# Fitting an antibody to a GYD domain protein

How does an antibody grip a surface that mixes oily side chains with small polar ones and charges of both signs? It must cover the nonpolar parts without stranding polar groups away from water. That is the problem posed by this largely helical site on a GYD domain-containing protein from a Paracoccaceae bacterium.

Target: MKTYIVYGRSNSEYASGMVSKPQNRIDVVKPMLDQFNIKIREFLFTSSESFNFFSIVEAENDSDVEALSAVVFSSGTWDSMHWSRAYDSQEYKKIYEKAHDGVNSYVTSMQLAGDG

Starting antibody Fv: VH: EVQLVQSGAEVKKPGASVKVSCKASGFTSTLYIIHWVRQRPGQGLEWIGWIYVKSLVTMFDPKFQGKARITVDASISTAYLELSRLRSDDTAVYYCSRDNLKYWGQGTLVTVSS VL: AVVMTQTPLSLPVTLGQPASISCKSSQSLLDFMGMDLLNWFQQRPGQSPKRLIYLADQRDSGVPDRFSGSGSGTDFTLKISRVEAEDLGVYYCWQNAFAVHTFGQGTKLEIK

In silico complex, binder last:
């Protein structure tokens, strides 16, 4: 299971609907996400200019998140929809351990080529 | 201001293919879904499918799977519907639409006859 | 796929009287915030369809207030409080709650 952020901005038609009829049906989200093998960890709204929706989800494959994003955007309630792979602090350290190892190999290659 | 302009009417023989274009102008968003809808003579609206221009992911009503193909040339803001192995019952007006079917093209009549 | 069932398929009306059209979906159209992803369209003879209602009950810009949408989940209604001659045509419901979007069969509004 990998961690992803999913965020977007709902459109003005959706905002009008929410002002007209405020509701919360987060309970309907889980069955939809189960069809994509996606688990939700966080589901938040915010007042950023760039996006007003933010979530943290878990999925096995990037393609599952891309497929979900396309389907969600097809509902016509979004101006934008984005996702990104995310890493916790331990995963982040391991990524930079790989970079550290690559720098040593890269420096070795540069030393061999440039020692002239 | 905003506009969807479709290519002109087509007359085809059974077994042929057709490619209908839909050019968008006046829209500001670069993230969008294009829908295709058909209407056979004297019948209701049938949703064919959509394409999401960001990822080029497509979705079709099952009865059009393998029959229809939807593509986009983003450089000229133009979407295409291609229908293959045409039959007489594919005679219809084909519409493109955008922004959750708020904006519609003028429709393209495709006539399939021997 | 989600099946959208409209009733009646033909609705004879007298001008100036109310009209009511039902649309039922085989599955709930509610999204994660409880918004119903159900839309209503009008098609006048020889014209492209025109969206009237989005999110089950929100009128599009320029749509007369004699049109109203209601319902939630699986059962939806379009009402015209006083039918005018320009309202004659075919009305469709359409769901965008699922990846495969579907229209109802249409309801023809015609003079009695």
């Amino acid at each position: 299971m990998k961690t992803y952020i999913v965020y977007g901005r709902s459109n003005s038609e959706y905002a009008s609907g929410m002002v007209s009829k405020p509701q919360n049906r987060i309970d309907v989200v889980k069955p939809m996400l189960d069809q994509f093998n996606i688990k939700i960890r966080e589901f938040l709204f915010t007042s950023s200019e760039s996006f007003n929706f933010f979530s943290i989800v878990e999925a096995e494959n990037d393609s599952d998140v891309e497929a979900l994003s396309a389907v969600v955007f097809s509902s016509g309630t979004w101006d934008s929809m984005h996702w990104s792979r995310a890493y916790d602090s331990q995963e982040y350290k391991k990524i930079y351990e790989k970079a550290h190892d690559g720098v040593n190999s890269y420096v070795t290659s540069m030393q061999l080529a440039g020692d002239g | 201001e905003v506009q969807l302009v479709q290519s002109g009417a087509e007359v085809k023989k059974p077994g042929a293919s057709v490619k209908v274009s839909c050019k968008a102008s006046g829209f500001t968003s670069t993230l969008y879904i294009i829908h295709w809808v058909r209407q056979r003579p004297g019948q209701g609206l049938e949703w064919i499918g959509w394409i999401y221009v960001k990822s080029l992911v497509t979705m079709f009503d099952p009865k059009f799977q393998g029959k229809a193909r939807i593509t986009v040339d983003a450089s000229i803001s133009t979407a295409y519907l291609e229908l293959s192995r045409l039959r007489s019952d594919d005679t219809a007006v084909y519409y493109c639409s955008r922004d959750n079917l708020k904006y519609w093209g003028q429709g393209t009549l495709v006539t399939v006859s021997s | 796929a989600v099946v959208m069932t409209q009733t009646p398929l033909s609705l004879p009306v007298t001008l100036g009287q109310p009209a009511s059209i039902s649309c039922k979906s085989s599955q709930s159209l509610l999204d994660f915030m409880g918004m119903d992803l159900l839309n209503w369209f009008q098609q006048r003879p020889g014209q492209s369809p025109k969206r009237l209602i989005y999110l089950a009950d929100q009128r599009d810009s320029g749509v007369p207030d004699r049109f109203s949408g209601s319902g939630s989940g699986t059962d939806f209604t379009l009402k015209i409080s006083r039918v005018e001659a320009e309202d004659l045509g075919v009305y469709y419901c359409w769901q965008n709650a699922f990846a495969v979007h579907t229209f109802g069969q249409g309801t023809k509004l015609e003079i009695k």

Numbering runs sequentially along each chain. All structures and binding effects here are computed, not measured, and may be mistaken.

## 1. Heavy Y52W

Is the heavy Y52W variant a poorer binder than the running best, our starting design?

Prediction: No, an equivalent binder, so it is not kept. In CDR-H2, tryptophan rests on target Ala70 and Phe73 just as tyrosine does. The larger ring finds no new partner, and heavy Ser55 loses its hydrogen bond to target Glu66.

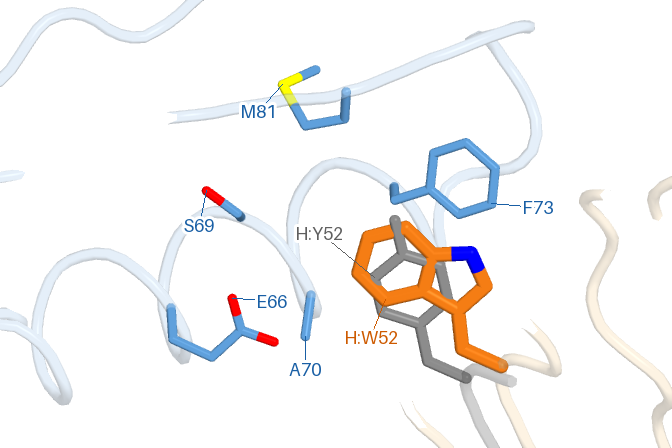
Heavy Y52W near target Ala70 and Phe73, with the old side chain gray, the new one orange and target residues blue. The close-ups each come from a single predicted structure, whose polar contacts are dashed; only those that persist from model to model count as bonds in the text.

## 2. Light Y54N

Would light Y54N make the binder better?

Prediction: Probably not; it looks unchanged, and tyrosine stays. This framework ring lies against target Glu13, which the shorter asparagine hardly reaches. A new salt bridge between light Asp36 and target Lys21 may offset the loss.

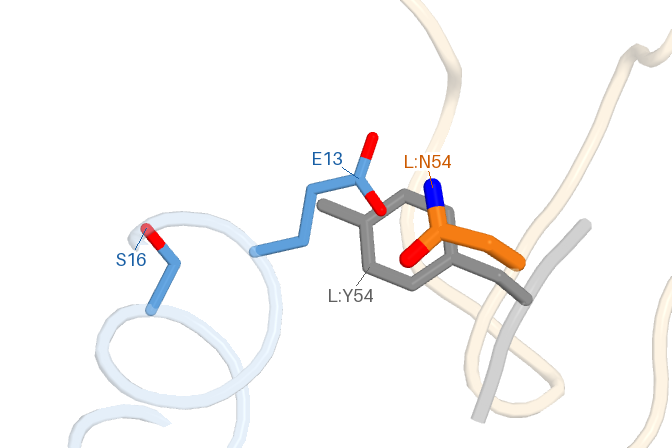
Light Y54N beside target Glu13 and Ser16.

## 3. Heavy S55K

Would one anticipate the heavy S55K variant to bind less well than the running best?

Prediction: No, comparable binding is anticipated, and serine stays. This CDR-H2 serine hydrogen-bonds to target Glu66. Lysine could in principle pair with that acid, yet it makes no lasting target contact. Opposite charges need suitable geometry to form a bridge.

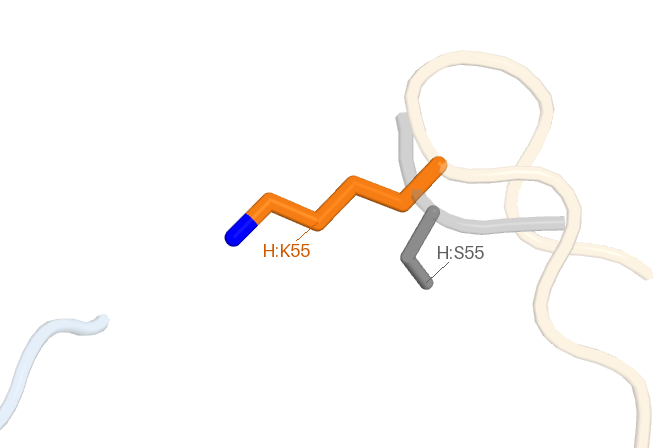
Heavy S55K, with the old binder overlaid on the new pose and no target residue near enough to draw.

## 4. Heavy Y52N

After heavy Y52N, how well does this binder bind?

Prediction: Probably about as well as before, so tyrosine remains. Asparagine gives up the ring's packing on target Ala70 and only grazes Phe73. Gains elsewhere, including a hydrogen bond from heavy Asn100 to the backbone of target Gly76, may compensate.

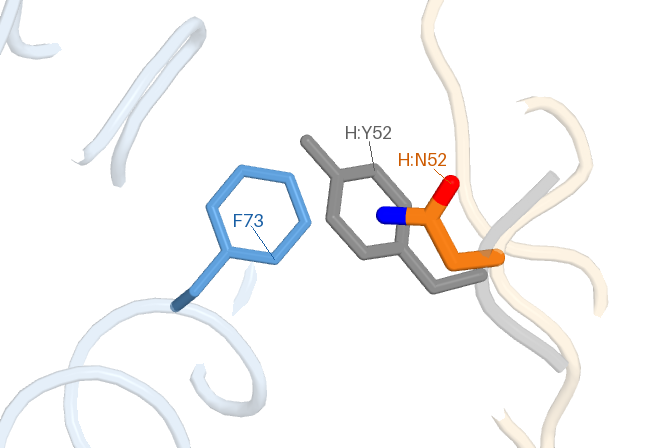
Heavy Y52N near target Phe73, with the old binder overlaid on the new pose.

## 5. Light L30W and F32Y

Is the light L30W, F32Y variant a poorer binder than the running best?

Prediction: No, it is a better binder, and both mutations carry forward. CDR-L1 settles differently. Light Phe32 packs on target Val29, Phe43 and Trp78, with backbone hydrogen bonds to Arg25 and Ile26; tyrosine instead lies on target Met32 and Gln35. The backbones of light Met33 and Gly34 now bond to target Arg25.

Light Trp30, like the leucine before it, only brushes the target. The benefit may come from the loop's new arrangement, but this step cannot apportion the credit.

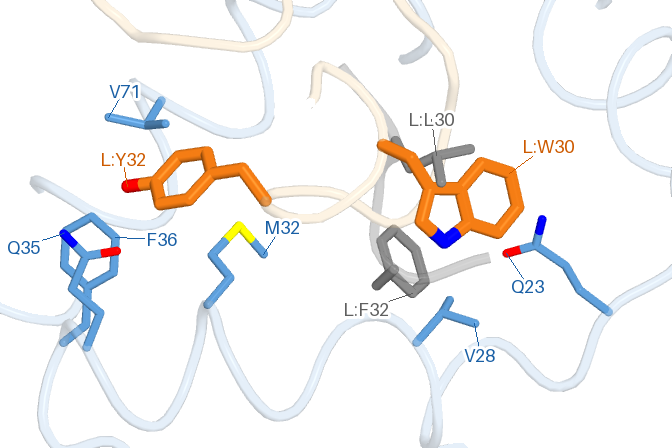
Light L30W and F32Y near target Gln23, Val28, Met32 and Gln35, with the old binder overlaid on the new pose.

## 6. Heavy V57I

Would heavy V57I make the binder better?

Prediction: Probably, yes, and it joins the running best. In CDR-H2, valine touches target Ala70. Isoleucine, one carbon larger, keeps that contact and reaches Glu66, while light Tyr32 gains target Val71. Closer packing is a plausible cause, since even glutamate has a nonpolar stem to lean on.

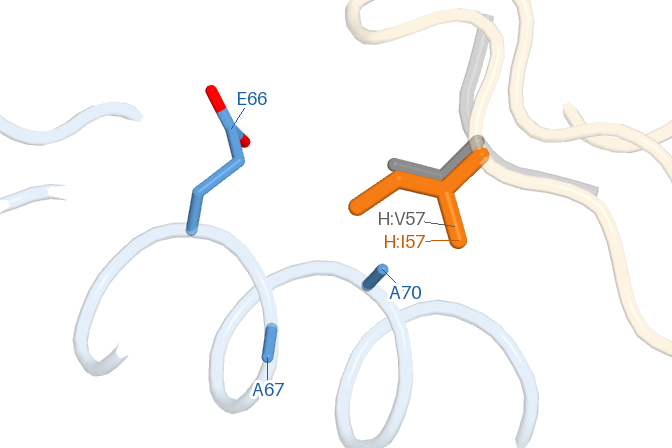
Heavy V57I beside target Glu66, Ala67 and Ala70.

## 7. Light W30L

Would one anticipate the light W30L variant to bind less well than the running best?

Prediction: Yes, weaker binding is anticipated, so tryptophan stays. Tryptophan merely skims target Lys21 and Gln23, whereas leucine packs on Arg25. However, light Tyr32 loses target Met32 and Val71, and light Met33 loses its backbone bond to target Arg25. Tryptophan probably helps indirectly, by positioning the loop.

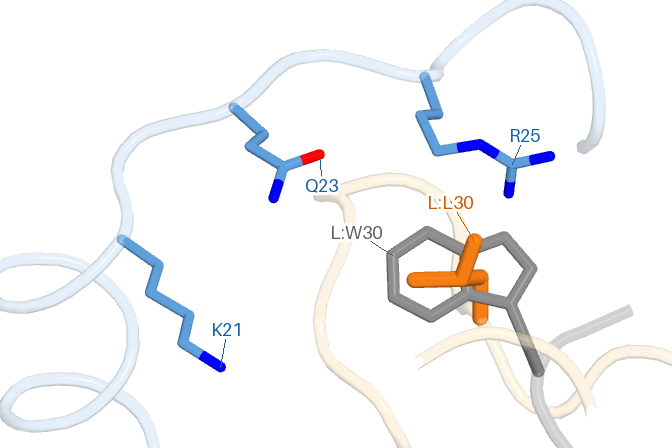
Light W30L near target Lys21, Gln23 and Arg25.

## 8. Heavy L31F and I33L, light W30L

After heavy L31F and I33L with light W30L, how well does this binder bind?

Prediction: Probably about as well as before, and none is adopted here. In CDR-H1, Leu31 touches target Ser80, while phenylalanine also covers Phe73, Met81 and His82. Heavy Leu33 keeps isoleucine's contacts with target Phe73 and Ser74.

Light Leu30 packs on and backbone-bonds to target Arg25, but light Tyr32 again loses its packing. Since W30L alone looks harmful, the heavy mutations may be making up for it.

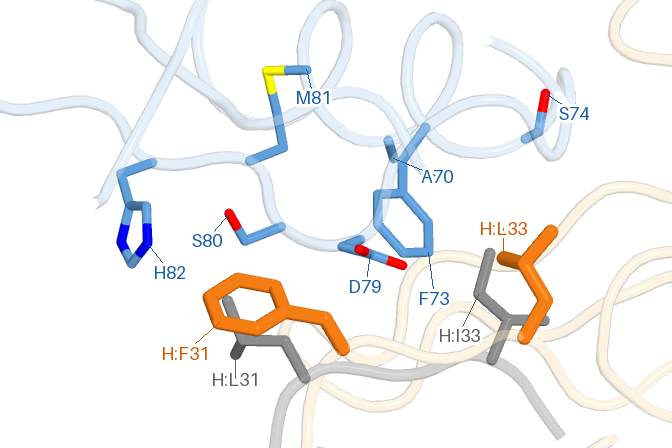
Heavy L31F and I33L near target Phe73, Ser74, Ser80, Met81 and His82.

## 9. Heavy L31I and I57V, light Y32F

Is the variant with heavy L31I and I57V and light Y32F a poorer binder than the running best?

Prediction: No, an equivalent binder, and it is set aside. Heavy residue 31 trades target Ser80 for Phe73, and heavy Val57 scarcely reaches Glu66 or Ala70. Light Phe32 retains target Met32 and Val71 and adds Gln35 and Phe36. Gains and losses may cancel, and tyrosine's hydroxyl seems unnecessary for this packing.

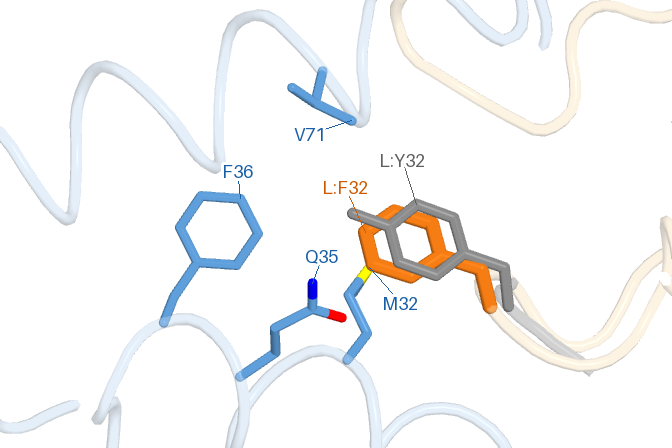
Light Y32F among target Met32, Gln35, Phe36 and Val71.

## 10. Heavy Y32L and S55Y

Would heavy Y32L and S55Y make the binder better?

Prediction: Probably not; it looks worse, and both are dropped. In CDR-H1, leucine exchanges tyrosine's glancing touch on target Phe73 for packing on Asp79. Heavy Tyr55 largely loses serine's contact with target Glu66. Heavy Trp50 also leaves target Ala70, and heavy Lys54 loses its bond to the target Met81 backbone. Either mutation could be unsettling these loops.

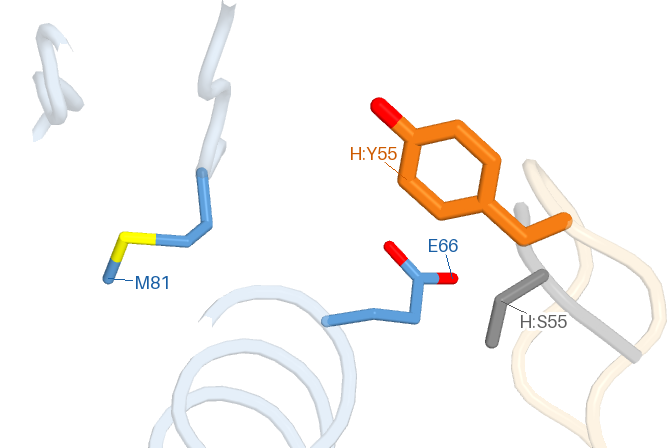
Heavy S55Y near target Glu66 and Met81.

## 11. Heavy I33L

Would one anticipate the heavy I33L variant to bind less well than the running best?

Prediction: No, comparable binding is anticipated, and the running best stands. Both isomers pack on target Phe73 and Ser74, although heavy Trp50 loses target Ala70. This spot appears to accept either branching pattern.

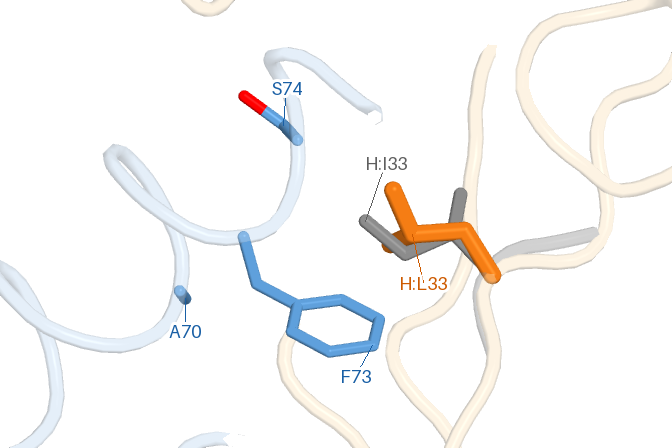
Heavy I33L beside target Ala70, Phe73 and Ser74.

## 12. Heavy I33L, light N96G

After heavy I33L and light N96G, how well does this binder bind?

Prediction: Probably about as well as before, so neither is retained. Leucine again matches isoleucine's contacts. In CDR-L3, Asn96 hydrogen-bonds to the backbone of target Ser75, and glycine, lacking a side chain, loses that bond. Light His101 loses its bond to target Ser74 too, though a new one from heavy Asn100 to target Glu13 may compensate.

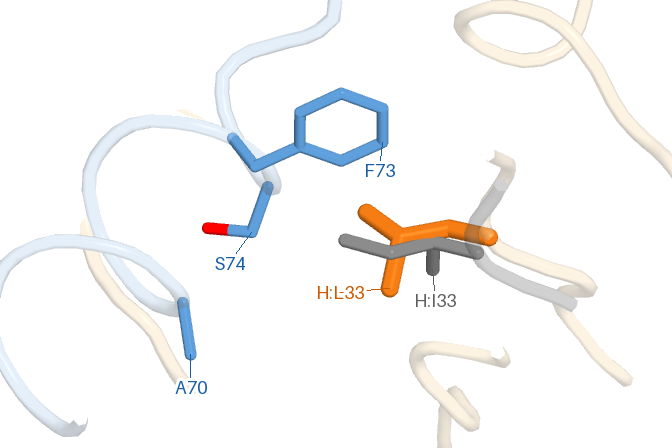
Heavy I33L near target Phe73 and Ser74.

## 13. Heavy L31F and I33L, light N96S

Is the variant with heavy L31F and I33L and light N96S a poorer binder than the running best?

Prediction: No, it is a better binder, and all three carry forward. Heavy Phe31 extends from target Ser80 to Phe73 and His82, while heavy Leu33 holds the same partners as isoleucine. Light Ser96 preserves the bond to the target Ser75 backbone with a smaller side chain.

The broader aromatic contact is an appealing explanation, and I33L alone looks neutral, but the contributions of L31F and N96S cannot be separated.

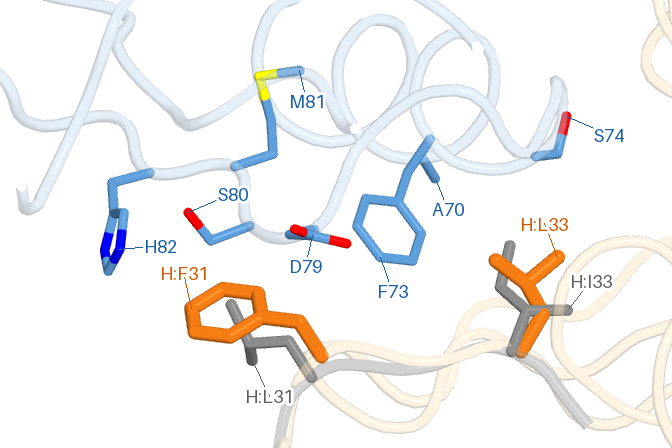
Heavy L31F and I33L near target Phe73, Ser74, Ser80 and His82.

## 14. Light D60L

Would light D60L make the binder better?

Prediction: Probably, yes, and it is kept. In CDR-L2, Asp60 sits close to target Glu13, placing two negative charges together. Leucine makes no stable target contact, so the gain likely comes from relieving repulsion. Light Tyr54 also now packs on and hydrogen-bonds to target Ser16.

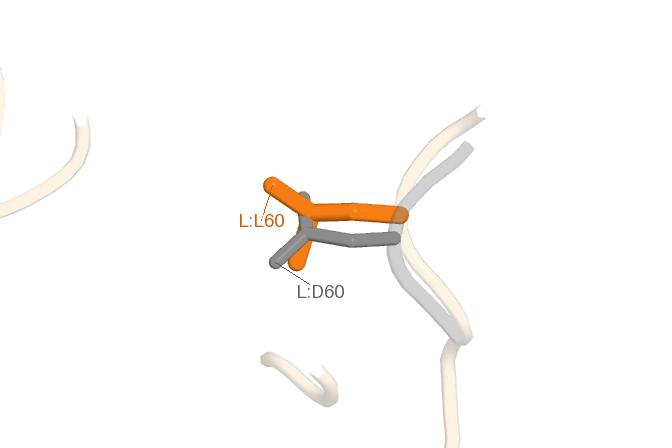
Light D60L, with no target residue near enough to draw.

## 15. Heavy F31E and Y52F, light M33D

Would one anticipate the variant with heavy F31E and Y52F and light M33D to bind less well than the running best?

Prediction: Yes, weaker binding is anticipated, and none is kept. Heavy Glu31 still touches target Phe73 and Ser80, but swaps packing for hydrogen bonds at His82 and the Met81 backbone. Heavy Phe52 keeps tyrosine's contacts. Light Asp33 forms a salt bridge with target Arg25 but abandons methionine's packing on Met32, Val71 and Ser75.

The new polar bonds may not repay the lost packing and the cost of stripping water from two acids, though no single mutation can be blamed.

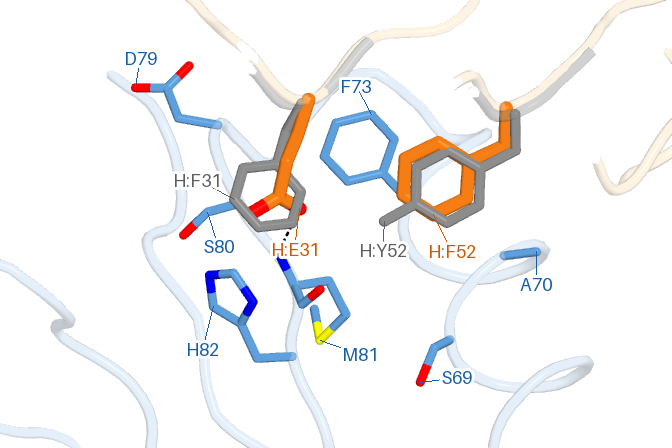
Heavy F31E and Y52F near target Ala70, Phe73, Ser80, Met81 and His82.

## What this target wants

The overall best is the step 14 design, with heavy L31F, I33L and V57I and light L30W, F32Y, D60L and N96S. It is predicted to bind far better than the start, with a confidently modelled interface.

Final design: VH: EVQLVQSGAEVKKPGASVKVSCKASGFTSTFYLIHWVRQRPGQGLEWIGWIYVKSLITMFDPKFQGKARITVDASISTAYLELSRLRSDDTAVYYCSRDNLKYWGQGTLVTVSS VL: AVVMTQTPLSLPVTLGQPASISCKSSQSLWDYMGMDLLNWFQQRPGQSPKRLIYLADQRLSGVPDRFSGSGSGTDFTLKISRVEAEDLGVYYCWQSAFAVHTFGQGTKLEIK

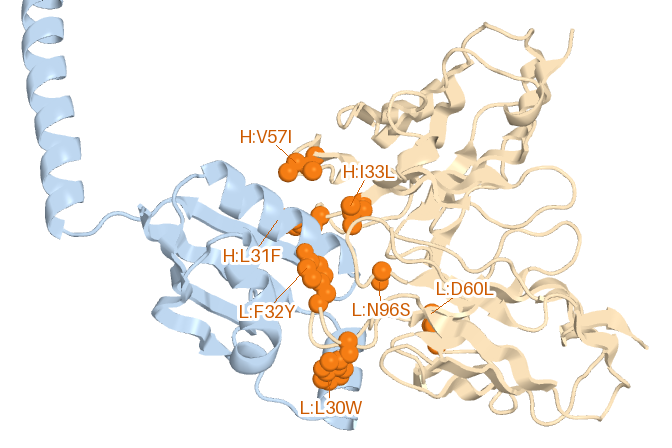
The final complex, with the target pale blue, the binder pale orange and side chains that differ from the start as orange spheres.

The predictions favor nonpolar cover for target Ala70, Phe73 and Ser74, using an aromatic at heavy 31, leucine or isoleucine at 33, Trp50, and isoleucine at 57. Heavy 52 is tolerant. On the light chain, they favor an aromatic at 32 and methionine at 33 against target Met32 and Val71, apparently supported by Trp30.

Polar contacts complete the modelled interface. Light Ser96 and His101 bond to the target backbone at Ser75 and Ser74, and the CDR-L1 backbone bonds to target Arg25. Light Arg51, light Asp36 and heavy Lys54 pair with target Glu13, Lys21 and Glu66, respectively.

The predictions argue against an acid at light 60 near target Glu13 and against shrinking light Trp30 to leucine. More tentatively, they discourage combining heavy Leu32 with Tyr55, or trading nonpolar packing for charge at heavy 31 and light 33.